The starting design was a 65-residue minibinder, modelled with one of its strands paired alongside a strand of the target, the pyruvate synthase subunit PorC from Atribacterota.

Target sequence: MHVETVVAGFGGQGILFLGRVLATAGMIDGYHVSWFPSYGPEMRGGTANCVVIISDQEIGSTISDHPNVCIVMNEPSLRRYAPTVRPGGLLVVNSSLITQTHHDSKIQILEVPGNDIAGNDVGDPRTLNMVILGALIGYHSTVKEESIRNALEEILQGKKSKLIDINMKAFYAGKNSISKKIPE

Starting binder: GPGDPLYPEIEGDTVVIYDKDAEELMRFPASLFTPEATQDDRYVTVRLYNKKGRVRFTVRFEKPQ

The two are predicted to dock like this:
């Protein structure tokens, strides 16, 4: 198993936290992990991004020119990163904010109305990132679902531990949103 | 060290990785991992090695330009 995941969007969409949870869960599952967050104003079109590589083998590079999985949270990120997905890869699109369509017969495209789910079903708009992660793991199980909760428990300690349940609610809301659209 | 975009510290039996604002990014058992920090003109990199000397985790931040 070797999965290179790019997550891209604006600041405030939880890009760093999403990558941190995924990377932590990968370590909990016993994989080799690389995490390259780019936080603050990203120079290419004002997007922020995060690269997480999870592998059975040692990882030689922290960058991914042609990722297996790409998560785009806004239209600038779609335009910048969707063309980079390798053939047979997965593009996850936050359809709440992205109305532009991307057409590529060589990849799978998963549309998730992340902001609508976070706001309406979860009740907390700040959980967009966990909704998207839930949809990703439900569609393409890179890491064990139980390791997501364990990662949150490691990250959200002390008074922040009260946020674990809402983040897991968001994760399951995202995961369950795609179980009604299971691909062949 | 403090002020760097990314740095590890060994605190008791735990390896903790911090950002430039001294916010904890991740923690790992020091009984399992040894941290090393390296840098070049563009990046600071922290790697965690297991007791056999194999790299298990890499995190990298771009330096301010």
């Amino acid at each position: 198993m070797h999965v290179e995941t790019v997550v891209a969007g604006f600041g405030g969409q939880g890009i760093l936290f999403l990558g941190r949870v995924l990377a932590t869960a990968g370590m909990i599952d016993g994989y080799h992990v690389s995490w390259f967050p780019s936080y603050g104003p990203e120079m290419r079109g004002g997007t922020a991004n995060c690269v997480v590589i999870i592998s059975d083998q040692e990882i030689g590079s922290t960058i991914s020119d042609h990722p297996n999985v790409c998560i785009v949270m806004n239209e600038p990120s779609l335009r910048r990163y969707a063309p980079t997905v390798r053939p047979g890869g997965l593009l996850v699109v936050n359809s709440s904010l992205i109305t532009q369509t991307h057409h590529d017969s060589k990849i799978q495209i998963l549309e998730v109305p992340g902001n609508d789910i976070a706001g309406n079903d979860v009740g907390d708009p700040r959980t967009l990132n966990m909704v998207i992660l839930g949809a990703l793991i439900g569609y393409h199980s890179t890491v064990k679902e139980e390791s997501i909760r364990n990662a949150l428990e490691e990250i959200l300690q002390g008074k922040k531990s009260k946020l674990i349940d809402i983040n897991m609610k968001a994760f399951y809301a995202g995961k369950n949103s795609i179980s009604k659209k299971i691909p062949e | 060290g403090p002020g760097d975009p990314l740095y590890p510290e060994i605190e008791g039996d735990t390896v903790v990785i911090y950002d430039k604002d001294a916010e904890e990014l991740m923690r790992f058992p020091a009984s399992l991992f040894t941290p090393e920090a390296t840098q070049d003109d563009r990046y600071v990199t922290v790697r965690l090695y297991n007791k056999k000397g194999r790299v298990r985790f890499t995190v990298r931040f771009e330096k301010p330009q």

Binder Arg56, Thr58 and Arg60 made the pairing through backbone hydrogen bonds to target Val33 and Trp35. Beside it, binder Met26, Phe28, Phe33, Phe57 and Val59 covered a hydrophobic patch around target Met27 and Trp35, while the backbone of binder Glu24 and Leu25 hydrogen-bonded to Arg20 on a target helix. All structures and binding changes here are computed predictions, not measurements. Each variant was built on and compared with the best design so far, called the reference.

M26F ranked far lower than the starting design. The methionine, on a binder strand, had lain against target Arg20, Thr24 and Trp35, and the phenylalanine kept only Arg20 and Trp35. Binder Phe57 also lost target Trp35, and binder Thr58 lost target Thr62. In this background, swapping a flexible chain for a rigid ring may have disturbed the surrounding fit.

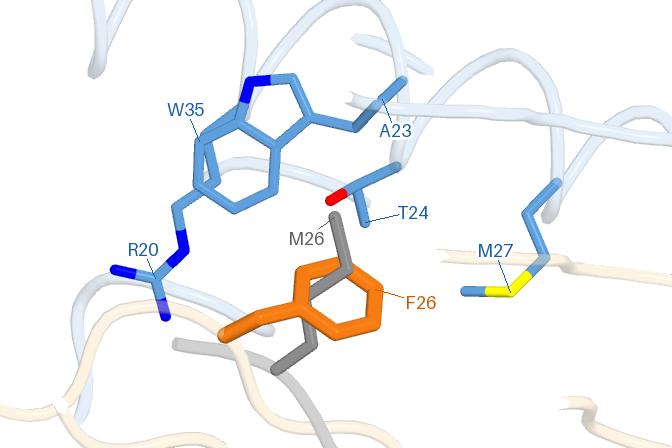
M26F, with the old side chain in gray, the new one in orange, and target Arg20, Ala23, Thr24, Met27 and Trp35 in blue. In every panel, a dashed line is a polar contact in that particular model; the discussion ignores those that don't recur across predictions.

M26V+V59Q gave a large predicted loss. Both original side chains had touched target Trp35, and the variant could not be placed reliably, so there were no new contacts to read. Valine has less reach than methionine, and glutamine brings a polar amide to a hydrophobic spot. Either could have contributed.

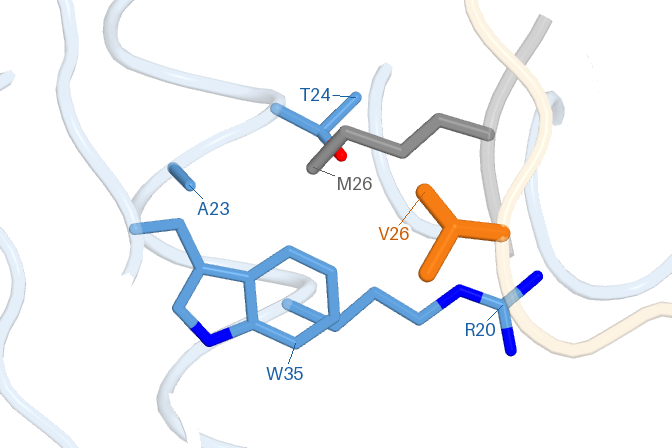
M26V, with the variant superimposed on the reference pose, near target Arg20, Ala23, Thr24 and Trp35.

E24P ranked higher and became the reference. This binder loop position kept its backbone hydrogen bond to target Arg20. Nearby, binder Arg27 gained a hydrogen bond to the backbone of target Glu154 and a contact with Gln157, although binder Met26 and Thr58 lost target Thr24 and Thr62, respectively. Proline restricts the backbone, so it plausibly held the loop and the following strand in a shape that suited the target.

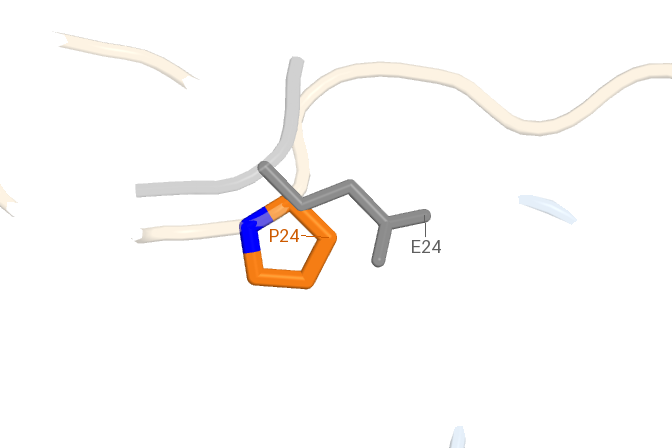
E24P, with no target residue close enough to be drawn.

V59H was expected to be a weaker binder than the reference. The valine, in the pairing strand, had rested on target Trp35. Histidine kept that contact, hydrogen-bonded to the Trp35 backbone and reached target Pro37. Other contacts appeared too, but binder Pro24 and Met26 both let go of target Arg20, and binder Arg27 lost its bond to target Glu154. The larger, more polar ring may have shifted the binder at the expense of more useful interactions.

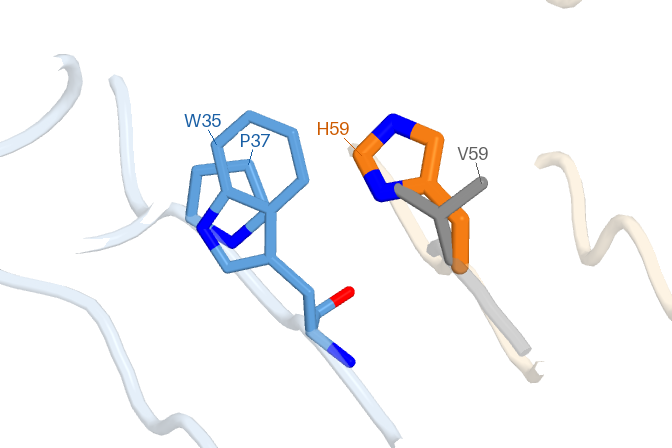
V59H beside target Trp35 and Pro37.

M26F, now made with Pro24 present, gave a predicted gain and was carried forward. Like the methionine, the ring packed against target Arg20 and Trp35, and binder Phe57 again lost Trp35. An aromatic face can suit both an arginine and a tryptophan, but these same contacts had accompanied a large predicted loss earlier, so they do not explain the reversal. The backgrounds differed only by E24P, which suggests that the proline helped accommodate the ring.

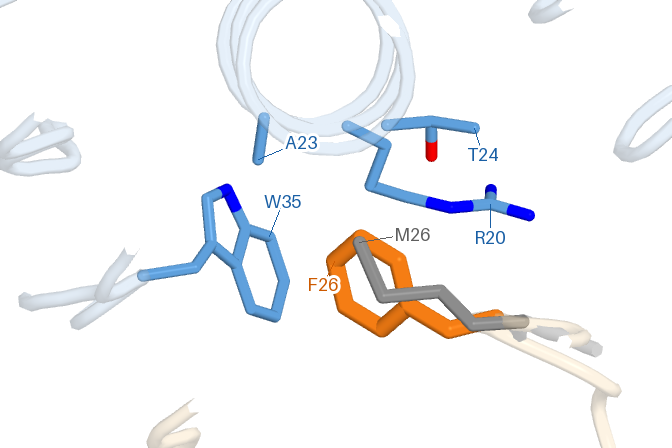
M26F in the Pro24 background, with target Arg20, Ala23, Thr24 and Trp35.

With E23W+F26N, the design ranked far lower. In the reference, binder loop residue Glu23 had formed a salt bridge with target Lys160, and binder Phe26 had covered target Arg20 and Trp35. No dependable arrangement emerged for the variant. It gave up a charge and a hydrophobic contact surface together, so their costs could not be separated.

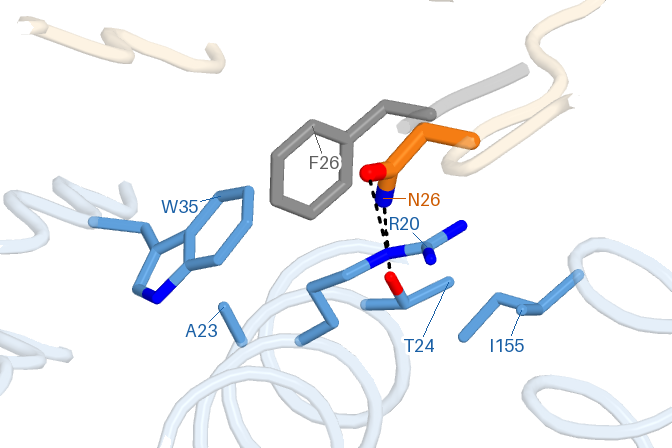
F26N among target Arg20, Ala23, Thr24, Trp35 and Ile155.

R56K left the ranking about level and was not kept. Lysine preserved the strand pairing with target Val33, the contact with Met27 and the hydrogen bond to the Gly30 backbone. It lost arginine's bond to the target Tyr31 backbone and picked up a contact with His32. Either long, positive side chain seemed adequate here.

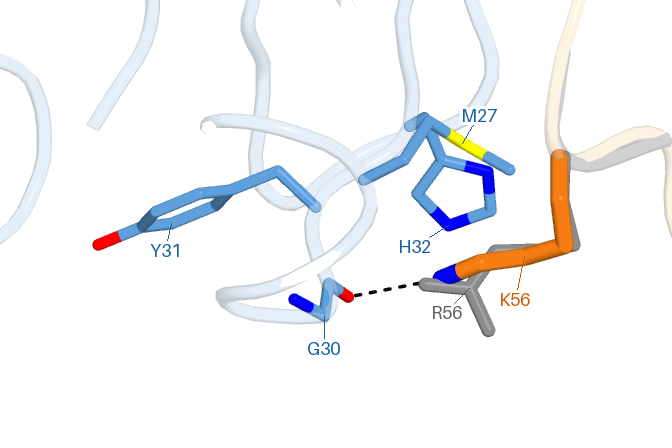
R56K next to target Met27, Gly30, Tyr31 and His32.

V59A+F61M was expected to be a stronger binder, and it became the reference. Both edits lay in the pairing strand. Alanine only grazed target Trp35, where valine had packed against it, while methionine kept the phenylalanine's contacts with target Trp35 and Pro37 and added Tyr39. Binder Phe57 also regained Trp35. A smaller residue and a more flexible one may have let the strand settle around the tryptophan, but neither edit was tested alone.

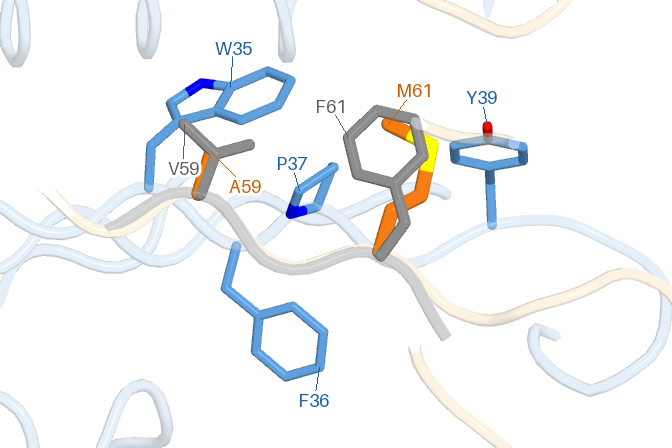
V59A+F61M with target Trp35, Phe36, Pro37 and Tyr39.

A large predicted loss followed from F26D. The ring that had lain on target Arg20 and Trp35 was gone, and the binder's placement became uncertain. Aspartate might look like a partner for the arginine, but it is short and costly to bury, and it probably could not replace the packing on the tryptophan.

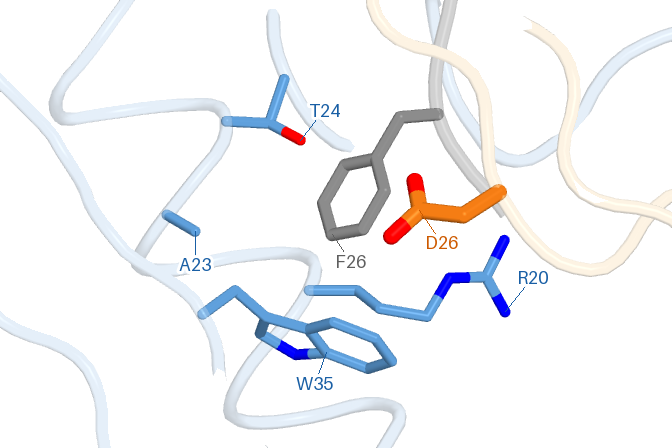
F26D, with the variant overlaid on the reference pose, near target Arg20, Ala23, Thr24 and Trp35.

F26V also ranked far lower. Valine lost the contacts with target Arg20 and Trp35 and merely brushed Thr24. Since valine is nonpolar too, hydrophobicity alone was apparently insufficient, and the position seemed to need a side chain long enough to span the gap.

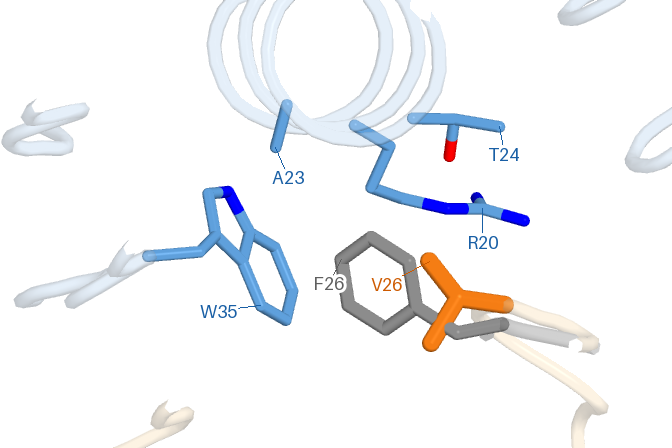
F26V facing target Arg20, Ala23, Thr24 and Trp35.

P2K+P5V made no appreciable difference to the ranking, so the reference stood. Both positions sat in a loop near the binder's N terminus and had no consistent contact with the target before or after, which fits the neutral result.

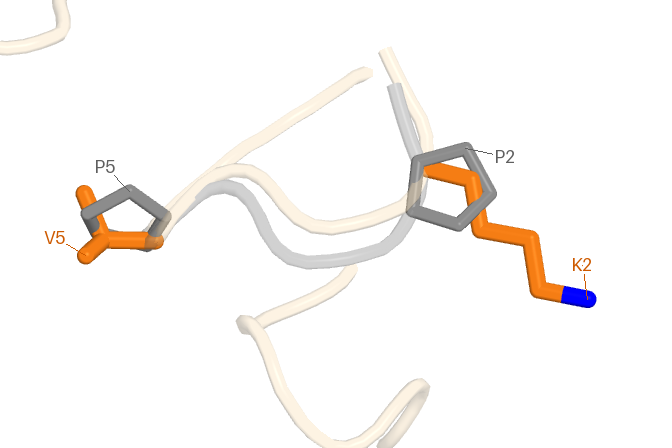
P2K+P5V, with no target residue near enough to show.

R60Q ranked about the same as the reference and was not adopted. Glutamine retained the backbone pairing with target Trp35 and the packing on Phe36 and Thr62, and it added a hydrogen bond to Thr62. The extra bond brought no predicted gain, perhaps because it only replaced a bond to water.

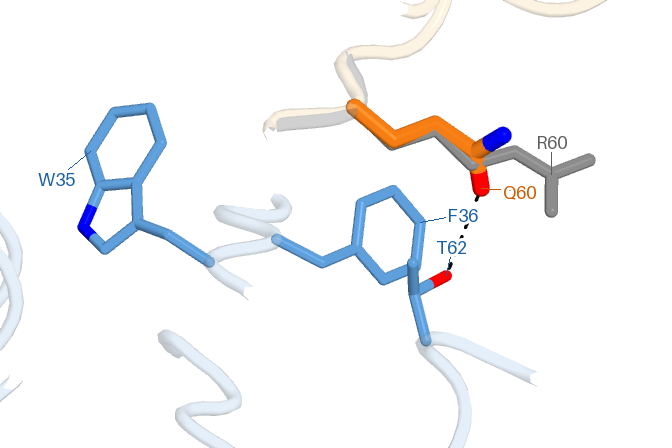
R60Q alongside target Trp35, Phe36 and Thr62.

F57A produced a predicted loss. From the pairing strand, the phenylalanine had spanned target Met27, Val33 and Trp35, whereas alanine reached only Met27. Removing the ring likely left part of the hydrophobic patch poorly covered.

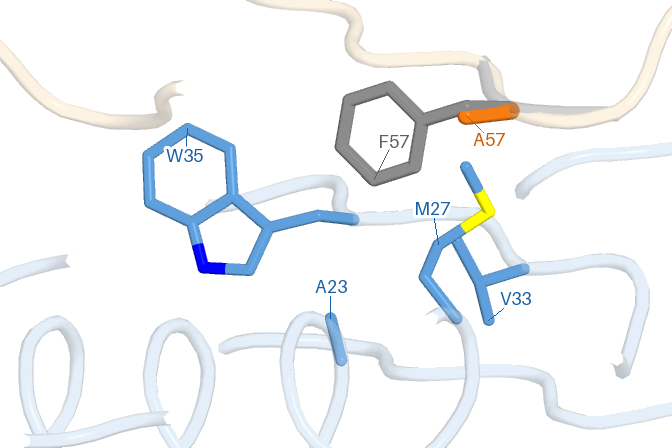
F57A with target Ala23, Met27, Val33 and Trp35.

For R54Y, predicted binding was essentially unchanged, and arginine stayed. In this binder loop, a salt bridge to target Glu58 gave way to tyrosine packing against the same residue. The charge pair therefore seemed dispensable, at least with another contact in its place.

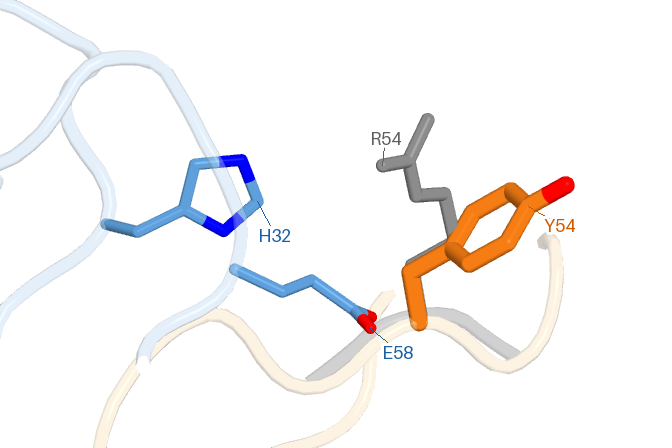
R54Y near target His32 and Glu58.

E62D ranked level with the reference and was left out. The glutamate, further along the pairing strand, had no lasting target contact, and aspartate only skimmed target Phe36, Pro37, Ser38 and Tyr39. Binder Val55 lost its contact with target Glu58 at no evident cost.

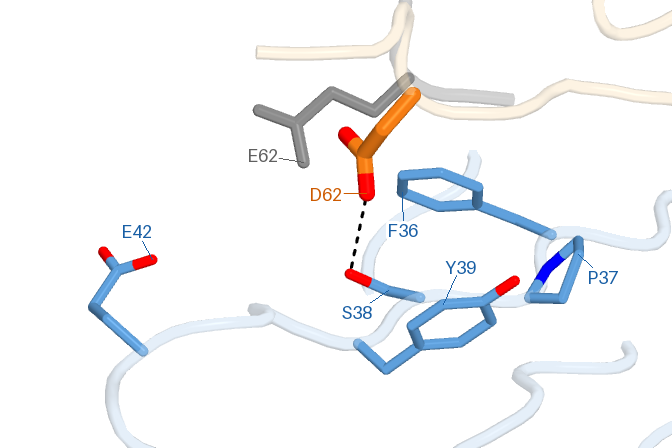
E62D with target Phe36, Pro37, Ser38, Tyr39 and Glu42.

The best design overall was E24P+M26F+V59A+F61M. It ranked far higher than the start, and its interface was predicted with confidence.

Final binder: GPGDPLYPEIEGDTVVIYDKDAEPLFRFPASLFTPEATQDDRYVTVRLYNKKGRVRFTARMEKPQ

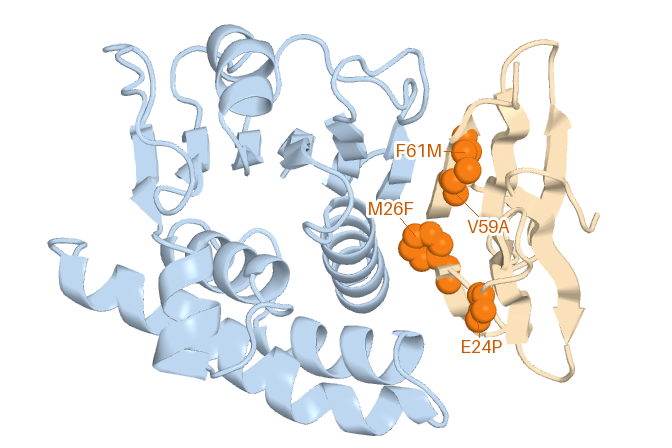
The final complex, with the target in pale blue, the binder in pale orange and the side chains that differ from the start as orange spheres.

For this target, the predictions favored a binder strand that paired with target Val33 and Trp35 through binder positions 56, 58 and 60, backed by hydrophobic cover over target Met27 and Trp35. Binder position 57 did better with phenylalanine than alanine. Position 26 needed a large nonpolar side chain reaching target Arg20 and Trp35, with phenylalanine beating methionine only once proline occupied binder position 24. A small residue at binder position 59 and a flexible hydrophobic one at 61 were favored as a pair.

The predictions argued against short or polar side chains at binder position 26, stripping the ring from 57 and placing histidine at 59. Binder positions 2, 5, 54, 56, 60 and 62 tolerated the substitutions tried, making them the likeliest places for variation as long as the strand pairing is preserved.